Fitting a nanobody against PurS

A protein surface where a β-strand runs beside a helix poses a mixed chemical problem. Backbone groups need hydrogen-bond partners, nonpolar side chains favor burial, and charged ones give up their water only at a price. The site here is such a surface on PurS, a subunit of phosphoribosylformylglycinamidine synthase from cyanobacteria, and the binder is a nanobody. All structures and binding outcomes below come from computation, with nothing measured.

Target sequence: MPLFNARVQVSLRPSVLDPAGEATRAAAARLGVEGVKRLRIGKAIELDLEAPDRATAQARLKLLSDRLLANPVIEDWSLDLAEAG

Starting nanobody: QVQLQESGGGLVAAGGSLRLSCAASGNSFSRLIMGWYRQAPGKERELVASITSEGETNYADSVKGRFTISRDNAKNTVYLAMASLKPEDTAVYYCAASNRWRLNRSGDIEILPDYWGQGTQVTVSS

Predicted starting complex, target first:
């Protein structure tokens, strides 16, 4: 059965406050790193999935991203997918 | 590695037809998503057509109904049949192959080409 490599990027929607991002931005200024105007923190999730074909793998990873990996109220996601060689 | 070589370009009168071929070398052709891109002078390279390993096709709106992408896995070859050619179709046409694609939450799919051919010139005269 084919193996697929997936990377899911999850980020807060632009309208959602990111207190961790702001705290990190402020900490950067204290380190003397100038010019950071905006800082947002997200998740990168990597996984491998066995599936019979590309369309099935994509459907399963979309379901996983929509229902588990991202909070649909406050986050967006994108998925990079490749069939492992 | 995959190596791609295009052929079949040339000069053709408006309303005419051409068939481009792209021969792939290396293993794994049957698992790759294949595509044709084009780049006109002064413009960015754009997707013309793509075909998945399962045979599912996608076309740019500007070529729907006139161009047909197909693949022959036994010959490791992808084709672009171009009909009803217009001067606006004048461009260098590139074969591309991809092991990767991107999906966003809204369902848009973007092919992420890993390999490119050298290109073949298509010139459509009025």
């Amino acid at each position: 059965m084919p193996l697929f490599n997936a990377r899911v990027q999850v980020s807060l929607r632009p309208s959602v406050l990111d207190p961790a991002g702001e705290a990190t931005r402020a900490a950067a200024a204290r380190l003397g790193v100038e010019g950071v105007k905006r800082l947002r923190i997200g998740k990168a999730i990597e996984l491998d999935l066995e599936a019979p074909d590309r369309a099935t793998a994509q459907a399963r990873l979309k379901l996983l991203s929509d229902r588990l990996l991202a909070n649909p109220v406050i986050e967006d996601w994108s998925l990079d997918l490749a069939e492992a060689g | 590695q995959v190596q791609l070589q295009e052929s079949g370009g040339g000069l053709v009168a408006a309303g005419g037809s051409l068939r481009l071929s792209c021969a792939a070398s290396g293993n794994s052709f049957s698992r790759l998503i294949m595509g044709w891109y084009r780049q006109a002078p002064g413009k960015e390279r754009e997707l013309v057509a793509s075909i998945t390993s399962e045979g599912e096709t996608n076309y740019a709106d500007s070529v729907k109904g006139r161009f047909t992408i197909s693949r022959d896995n036994a010959k490791n070859t992808v084709y672009l049949a171009m009909a009803s050619l217009k001067p606006e179709d004048t461009a260098v046409y590139y074969c591309a192959a991809s092991n990767r694609w991107r999906l966003n939450r809204s369902g848009d799919i973007e092919i992420l080409p890993d390999y490119w051919g050298q290109g073949t010139q298509v010139t459509v005269s009025s």

Numbering is sequential along each chain and follows no antibody scheme. The nanobody's CDR3 loop starts out along the target strand from Asp76 to Glu83, beside the helix carrying Arg54, Gln58 and Lys62. Each round mutates the template, meaning the best nanobody so far, and is judged against it.

1. L103Q replaces a CDR3 leucine that rests against target Gln58, Lys62, Trp77 and Leu79, and pairs its backbone with Leu79. Taken on its own, the mutation appears to disfavor binding in the prediction. The variant cannot be placed reliably, but a polar amide probably suits this largely nonpolar groove poorly.

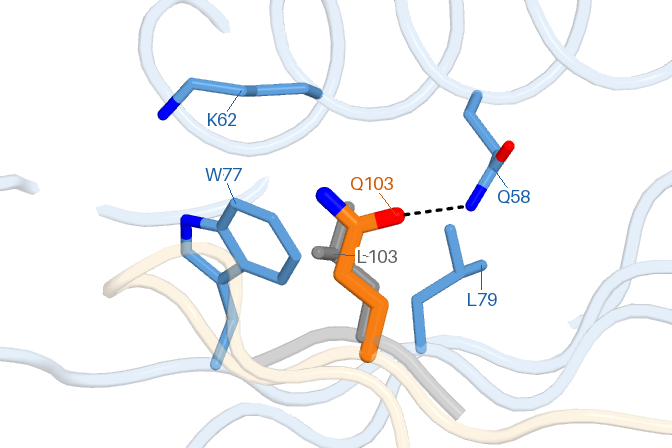
L103Q is shown with target Gln58, Lys62, Trp77 and Leu79, the old side chain in gray, the new in orange and the target residues in blue. Here and below, any dashes link polar atoms that lie close in one sampled model; the text goes by what most predictions agree on, which may be fewer bonds.

2. R100F changes a CDR3 arginine that touches target Ala82. The variant's affinity is estimated to be far lower than the template's. No dependable pose emerges, and so modest a contact does not explain the drop. Arginine's charge or flexibility may matter beside this acidic strand.

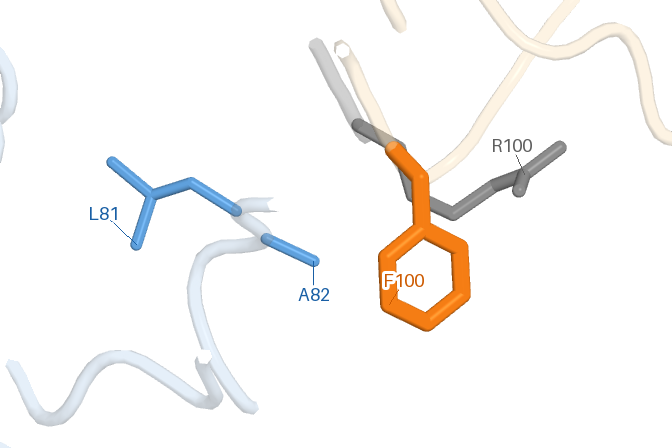
R100F is shown with target Leu81 and Ala82.

3. L103F returns to the leucine lying between target Gln58, Lys62, Trp77 and Leu79. The mutant is predicted to bind more avidly than the template, and replaces it. Phe103 keeps the backbone pairing and reaches target Leu81, though here it misses Lys62. The ring plausibly fills the groove better. Elsewhere, binder Asn104 meets target Ser78, while binder Trp101 and Arg105 shed some contacts.

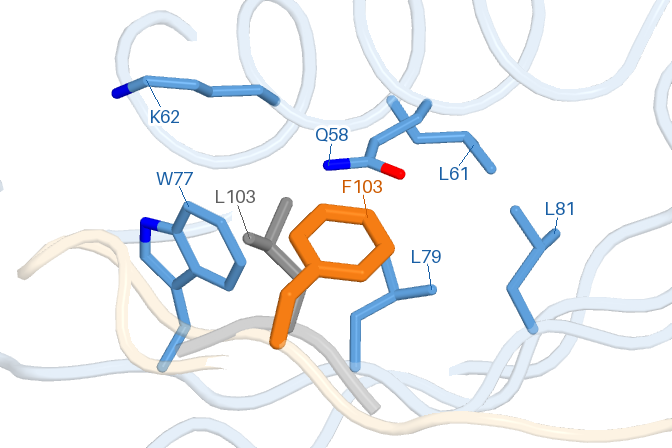
L103F is shown with target Gln58, Leu61, Lys62, Trp77, Leu79 and Leu81.

4. F103W enlarges the ring that touches target Gln58, Trp77, Leu79 and Leu81. By itself, it appears to disfavor predicted binding strongly. The model finds no convincing placement, perhaps because an indole is too bulky for the groove.

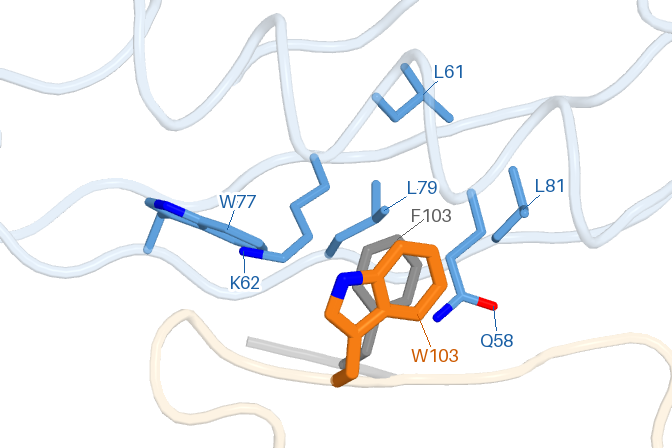
F103W is shown with target Gln58, Leu61, Lys62, Trp77, Leu79 and Leu81.

5. W101P replaces a CDR3 tryptophan that leans on target Arg54 and Leu81, hydrogen-bonds to Gln58 and pairs its backbone with Leu81. Estimated affinity falls far below the template's, and the pose is uncertain. Proline lacks a backbone NH and constrains the chain, so it probably disrupts the strand pairing.

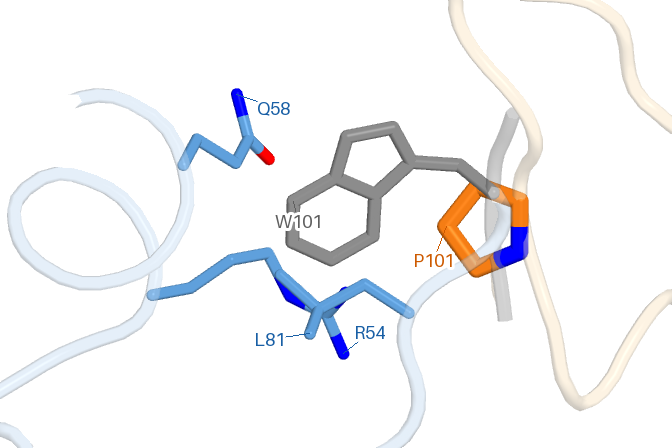
W101P is shown with target Arg54, Gln58 and Leu81.

6. T52E, N104M and R105W come together. Binder Thr52, in CDR2, grazes target Arg54, and Asn104 touches target Ser78. Binder Arg105 forms salt bridges with target Asp66 and Asp76 and contacts Glu75 and Trp77, but lies near the like-charged Arg13. The mutant is expected to bind less avidly than the template. Glu52 gains a salt bridge to Arg54, Met104 stays on Ser78, and Trp105 engages Asp76 and Trp77. However, binder Trp101 loses its packing against Leu81, as does Phe103 against Trp77, which may outweigh the gains.

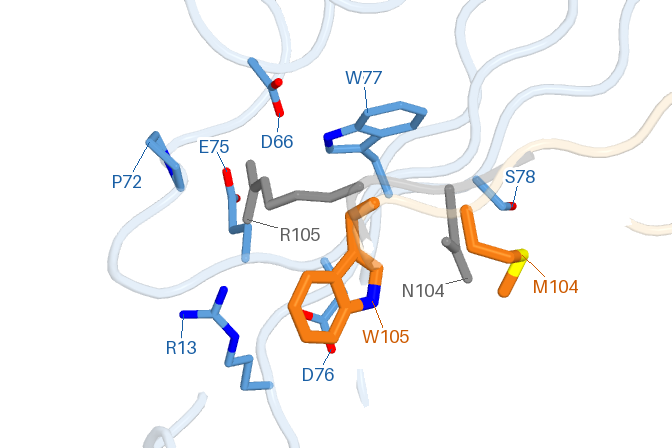
R105W and N104M are shown with target Arg13, Asp66, Asp76, Trp77 and Ser78.

7. N99F, W101N and R105S alter CDR3 together. Binder Asn99 hydrogen-bonds to the backbone of target Glu83, Trp101 contacts target Arg54, Gln58 and Leu81, and Arg105 bridges to target Asp66 and Asp76. As a set, they appear to favor binding in the model, and the variant becomes the template. The Phe99 backbone bonds to Arg54, while Asn101 bonds to Arg54 and Gln58 and stays paired with Leu81. Ser105 gives up the salt bridges, escapes Arg13 and pairs with the Trp77 backbone. Small polar residues may let the strands fit more closely, though no single mutation can take the credit.

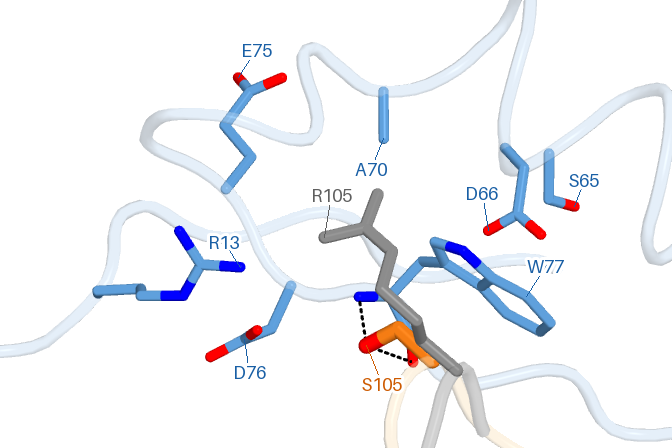
R105S is shown with target Arg13, Asp66, Glu75, Asp76 and Trp77.

8. L112A shortens a CDR3 leucine that lies against target Asp80. The variant's affinity is estimated to be lower than the template's. Ala112 makes no lasting contact with the target. Leucine may shelter the salt bridge between binder Arg102 and Asp80, or help support the loop.

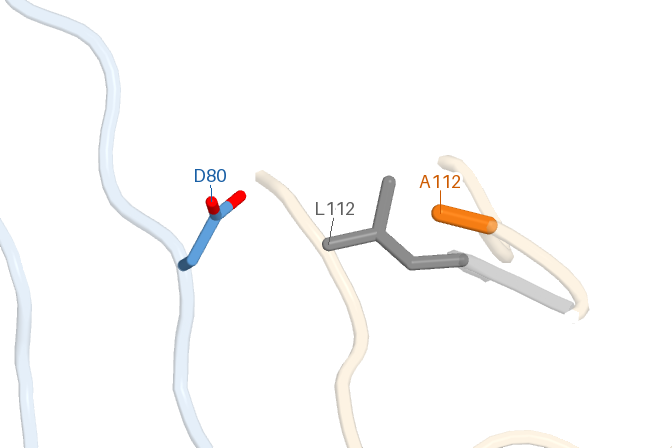
L112A is shown with target Asp80.

9. R31G, R100H and L112T change a CDR1 arginine that brushes target Glu83 and Gly85, along with the residues touching target Ala82 and Asp80. The mutant is predicted to bind less avidly than the template. The Gly31 backbone bonds to target Arg54 and His100 bonds to Asp80, but Thr112 loses contact. Binder Ser53 gains a bond to Glu83, while binder Glu54 trades the like-charged target Asp53 for Glu83. The loss at 112 echoes round 8 and may contribute.

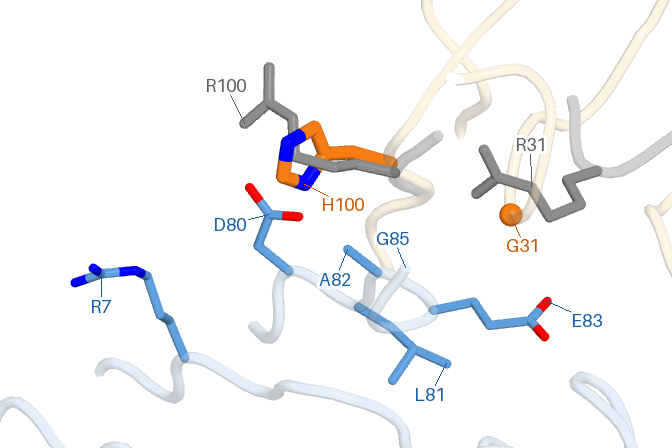
R100H and R31G are shown with target Asp80, Leu81, Ala82, Glu83 and Gly85.

10. F103W is now made in the current template, where Phe103 touches target Gln58, Lys62, Trp77, Leu79 and Leu81. Taken alone, it appears to disfavor modelled binding heavily. Trp103 keeps Gln58, Leu79 and the backbone pairing but loses Lys62, Trp77 and Leu81. The larger ring touches less, suggesting that it cannot settle into the groove.

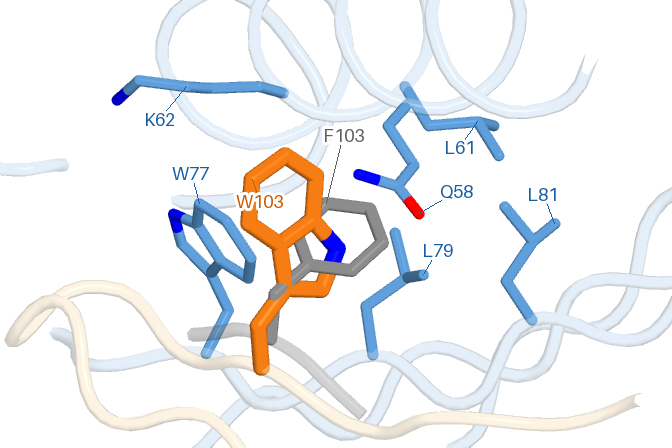
F103W is shown in this template with target Gln58, Leu61, Lys62, Trp77, Leu79 and Leu81.

11. E54K, E56I and N104A span CDR2 and CDR3. Binder Glu54 lies near target Asp53, touches target Arg54 and bonds to its backbone. Binder Glu56 has no stable contact, and Asn104 touches target Ser78. Affinity is estimated to be below the template's. Lys54 only skims Asp53, Ile56 stays clear, and Ala104 keeps Ser78. Losing the hold on Arg54 may cost more than relieving the repulsion gains.

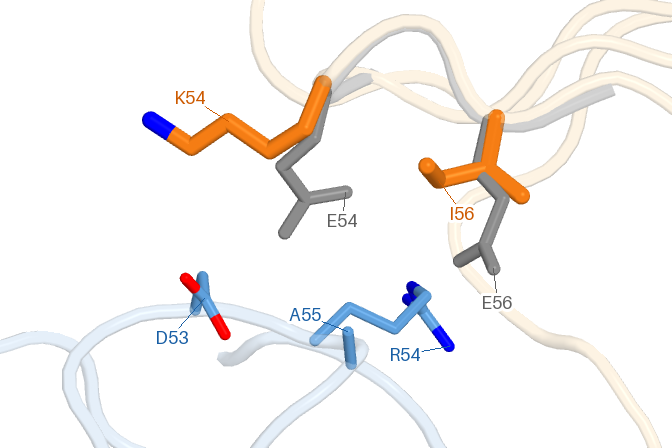
E54K and E56I are shown with target Asp53, Arg54 and Ala55.

12. R100Y, S105R and L112G replace the residues that contact target Ala82, Trp77 and Asp80, respectively. The mutant is expected to bind far less avidly than the template. Tyr100 spreads over Asp80, Leu81 and Ala82, while Gly112 loses touch. Arg105 regains its salt bridges but approaches target Arg13 and forfeits the backbone pairing with Trp77. Binder Phe99 also loses its bond to target Arg54. Rounds 2 and 8 suggest that the mutations at 100 and 112 could both contribute.

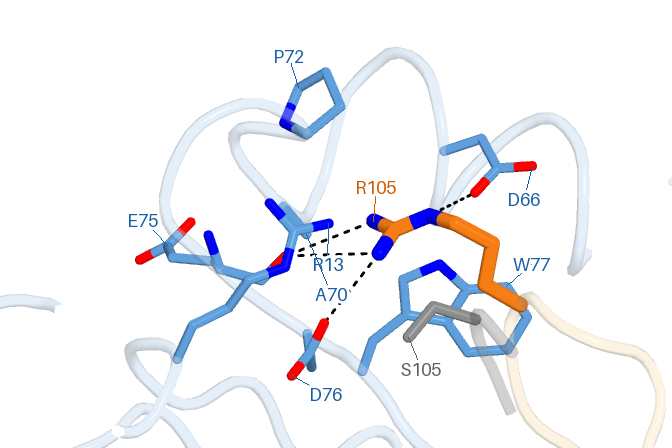
S105R is shown with target Arg13, Asp66, Glu75, Asp76 and Trp77.

13. N101Q, R102N and F103Y change the middle of the paired strand. Binder Asn101 bonds to target Arg54 and Gln58, Arg102 bridges to target Asp80, and Phe103 fills the groove. Together they appear to disfavor binding sharply in the prediction. Gln101 keeps only its backbone pairing, and Asn102 swaps the salt bridge for hydrogen bonds to Asp80 and the target Leu79 backbone. Tyr103 bonds to Gln58 but leaves target Lys62 and Trp77. Any of these losses could matter.

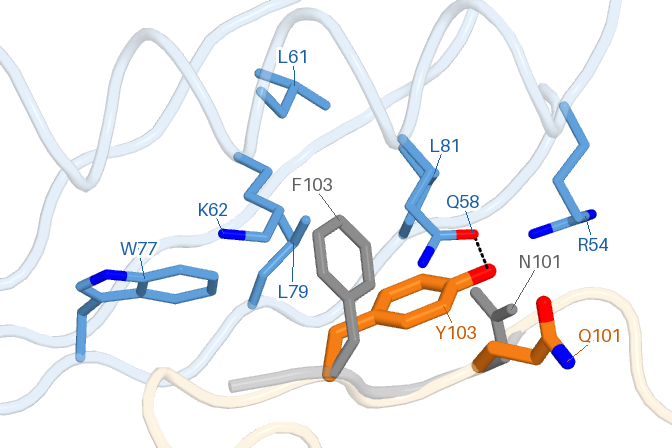
F103Y and N101Q are shown with target Arg54, Gln58, Lys62, Trp77, Leu79 and Leu81.

14. F103R substitutes a cation for the ring among target Gln58, Lys62, Trp77, Leu79 and Leu81. The variant's affinity is estimated to be much lower than the template's. It has no trustworthy pose, but burying a positive charge beside Lys62 is probably costly.

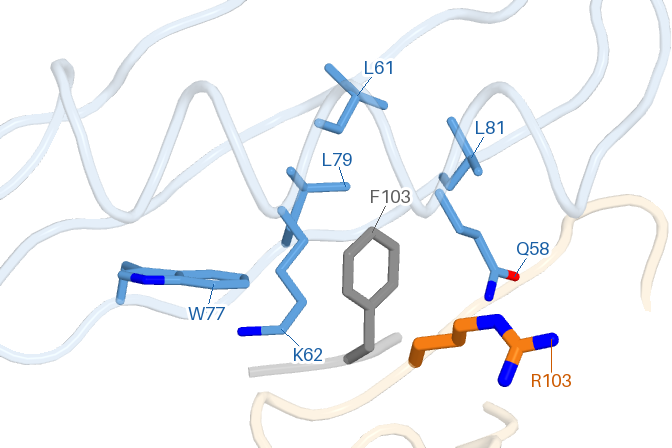
F103R is overlaid on the template's pose with target Gln58, Leu61, Lys62, Trp77, Leu79 and Leu81.

15. E56L, N101W and S105M change the non-contacting binder Glu56, the asparagine bonded to target Arg54 and Gln58, and the serine bonded to target Trp77. The mutant is predicted to bind less avidly than the template. Leu56 stays clear, and Met105 touches target Pro72, Asp76 and Trp77 while retaining the backbone pairing. Trp101 keeps the Gln58 bond and rests against Arg54, but neither it nor binder Phe99 bonds to that arginine. The extra packing may not repay those lost bonds.

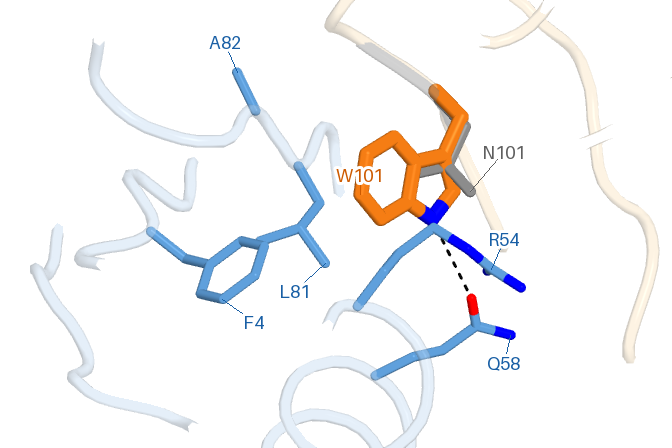
N101W is shown with target Phe4, Arg54, Gln58, Leu81 and Ala82.

16. N101K, F103Y and N104L replace the asparagine bonded to target Arg54 and Gln58, the ring in the groove and the residue touching target Ser78. Jointly they appear to disfavor predicted binding strongly. Lys101 keeps only its backbone pairing, Tyr103 again misses target Lys62 and Trp77, and Leu104 stays on Ser78. Binder Arg102 gains some packing, but binder Glu54 and Phe99 lose their bonds to Arg54. The shared losses with round 13 point to positions 101 and 103 without separating them.

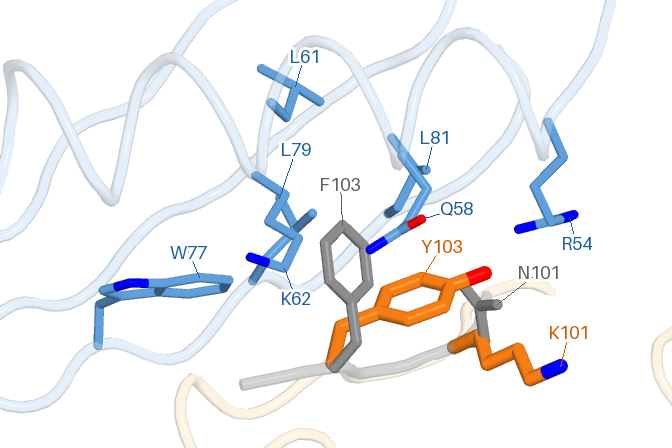
F103Y and N101K are shown with target Arg54, Gln58, Lys62, Trp77, Leu79 and Leu81.

17. I111M changes a CDR3 isoleucine that has no persistent contact with the target. The variant's affinity is estimated to be higher than the template's, so the mutation is kept. Met111 makes no lasting contact either, leaving the gain unexplained, although an effect on loop shape is possible.

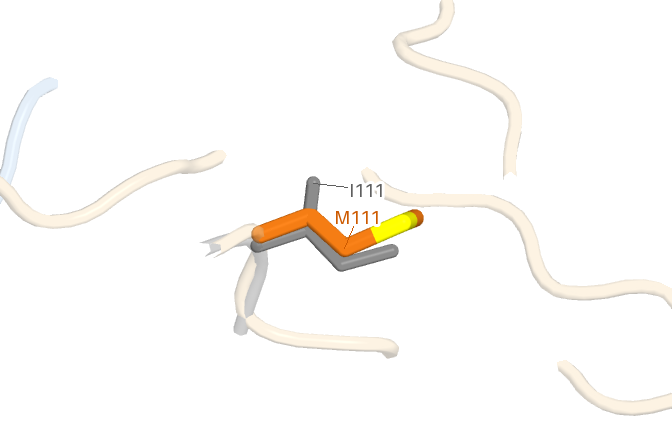
I111M is shown with no target residue near enough to draw.

The best design overall carries N99F, W101N, L103F, R105S and I111M. It is predicted to bind far better than the starting nanobody, with moderate confidence in the modelled interface.

Final nanobody: QVQLQESGGGLVAAGGSLRLSCAASGNSFSRLIMGWYRQAPGKERELVASITSEGETNYADSVKGRFTISRDNAKNTVYLAMASLKPEDTAVYYCAASFRNRFNSSGDIEMLPDYWGQGTQVTVSS

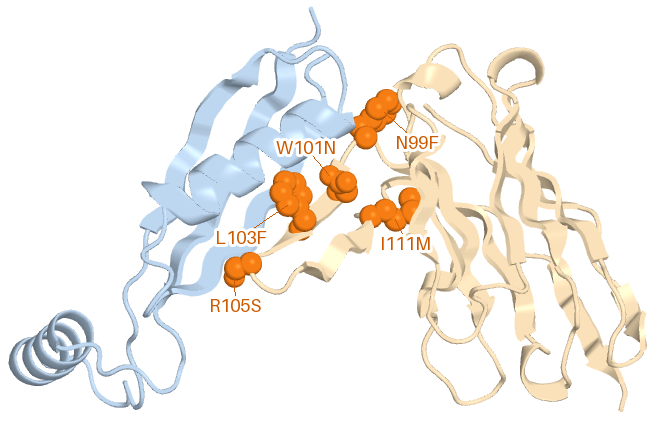
The final complex shows the target in pale blue and the binder in pale orange, with side chains that differ from the start as orange spheres.

The predictions favor a CDR3 that pairs its backbone with the target strand, joining binder positions 101, 103 and 105 to target Leu81, Leu79 and Trp77. The clearest preference is at 103, where phenylalanine improves on leucine, while glutamine, arginine and tryptophan each do worse. Tyrosine there appears only in poorly performing combinations.

Around that ring, the models favor small polar side chains, with Asn101 bonding to target Arg54 and Gln58 and Ser105 meeting target Trp77, although both arrive together with Phe99. They also favor keeping binder Arg100 beside target Ala82 and Leu112 against target Asp80. Support for binder Arg102 at Asp80 and Glu54 at Arg54 rests on combined mutations, and Met111 helps for no visible reason. Above all, the predictions argue against proline at 101, phenylalanine at 100, and a polar, charged or oversized side chain at 103.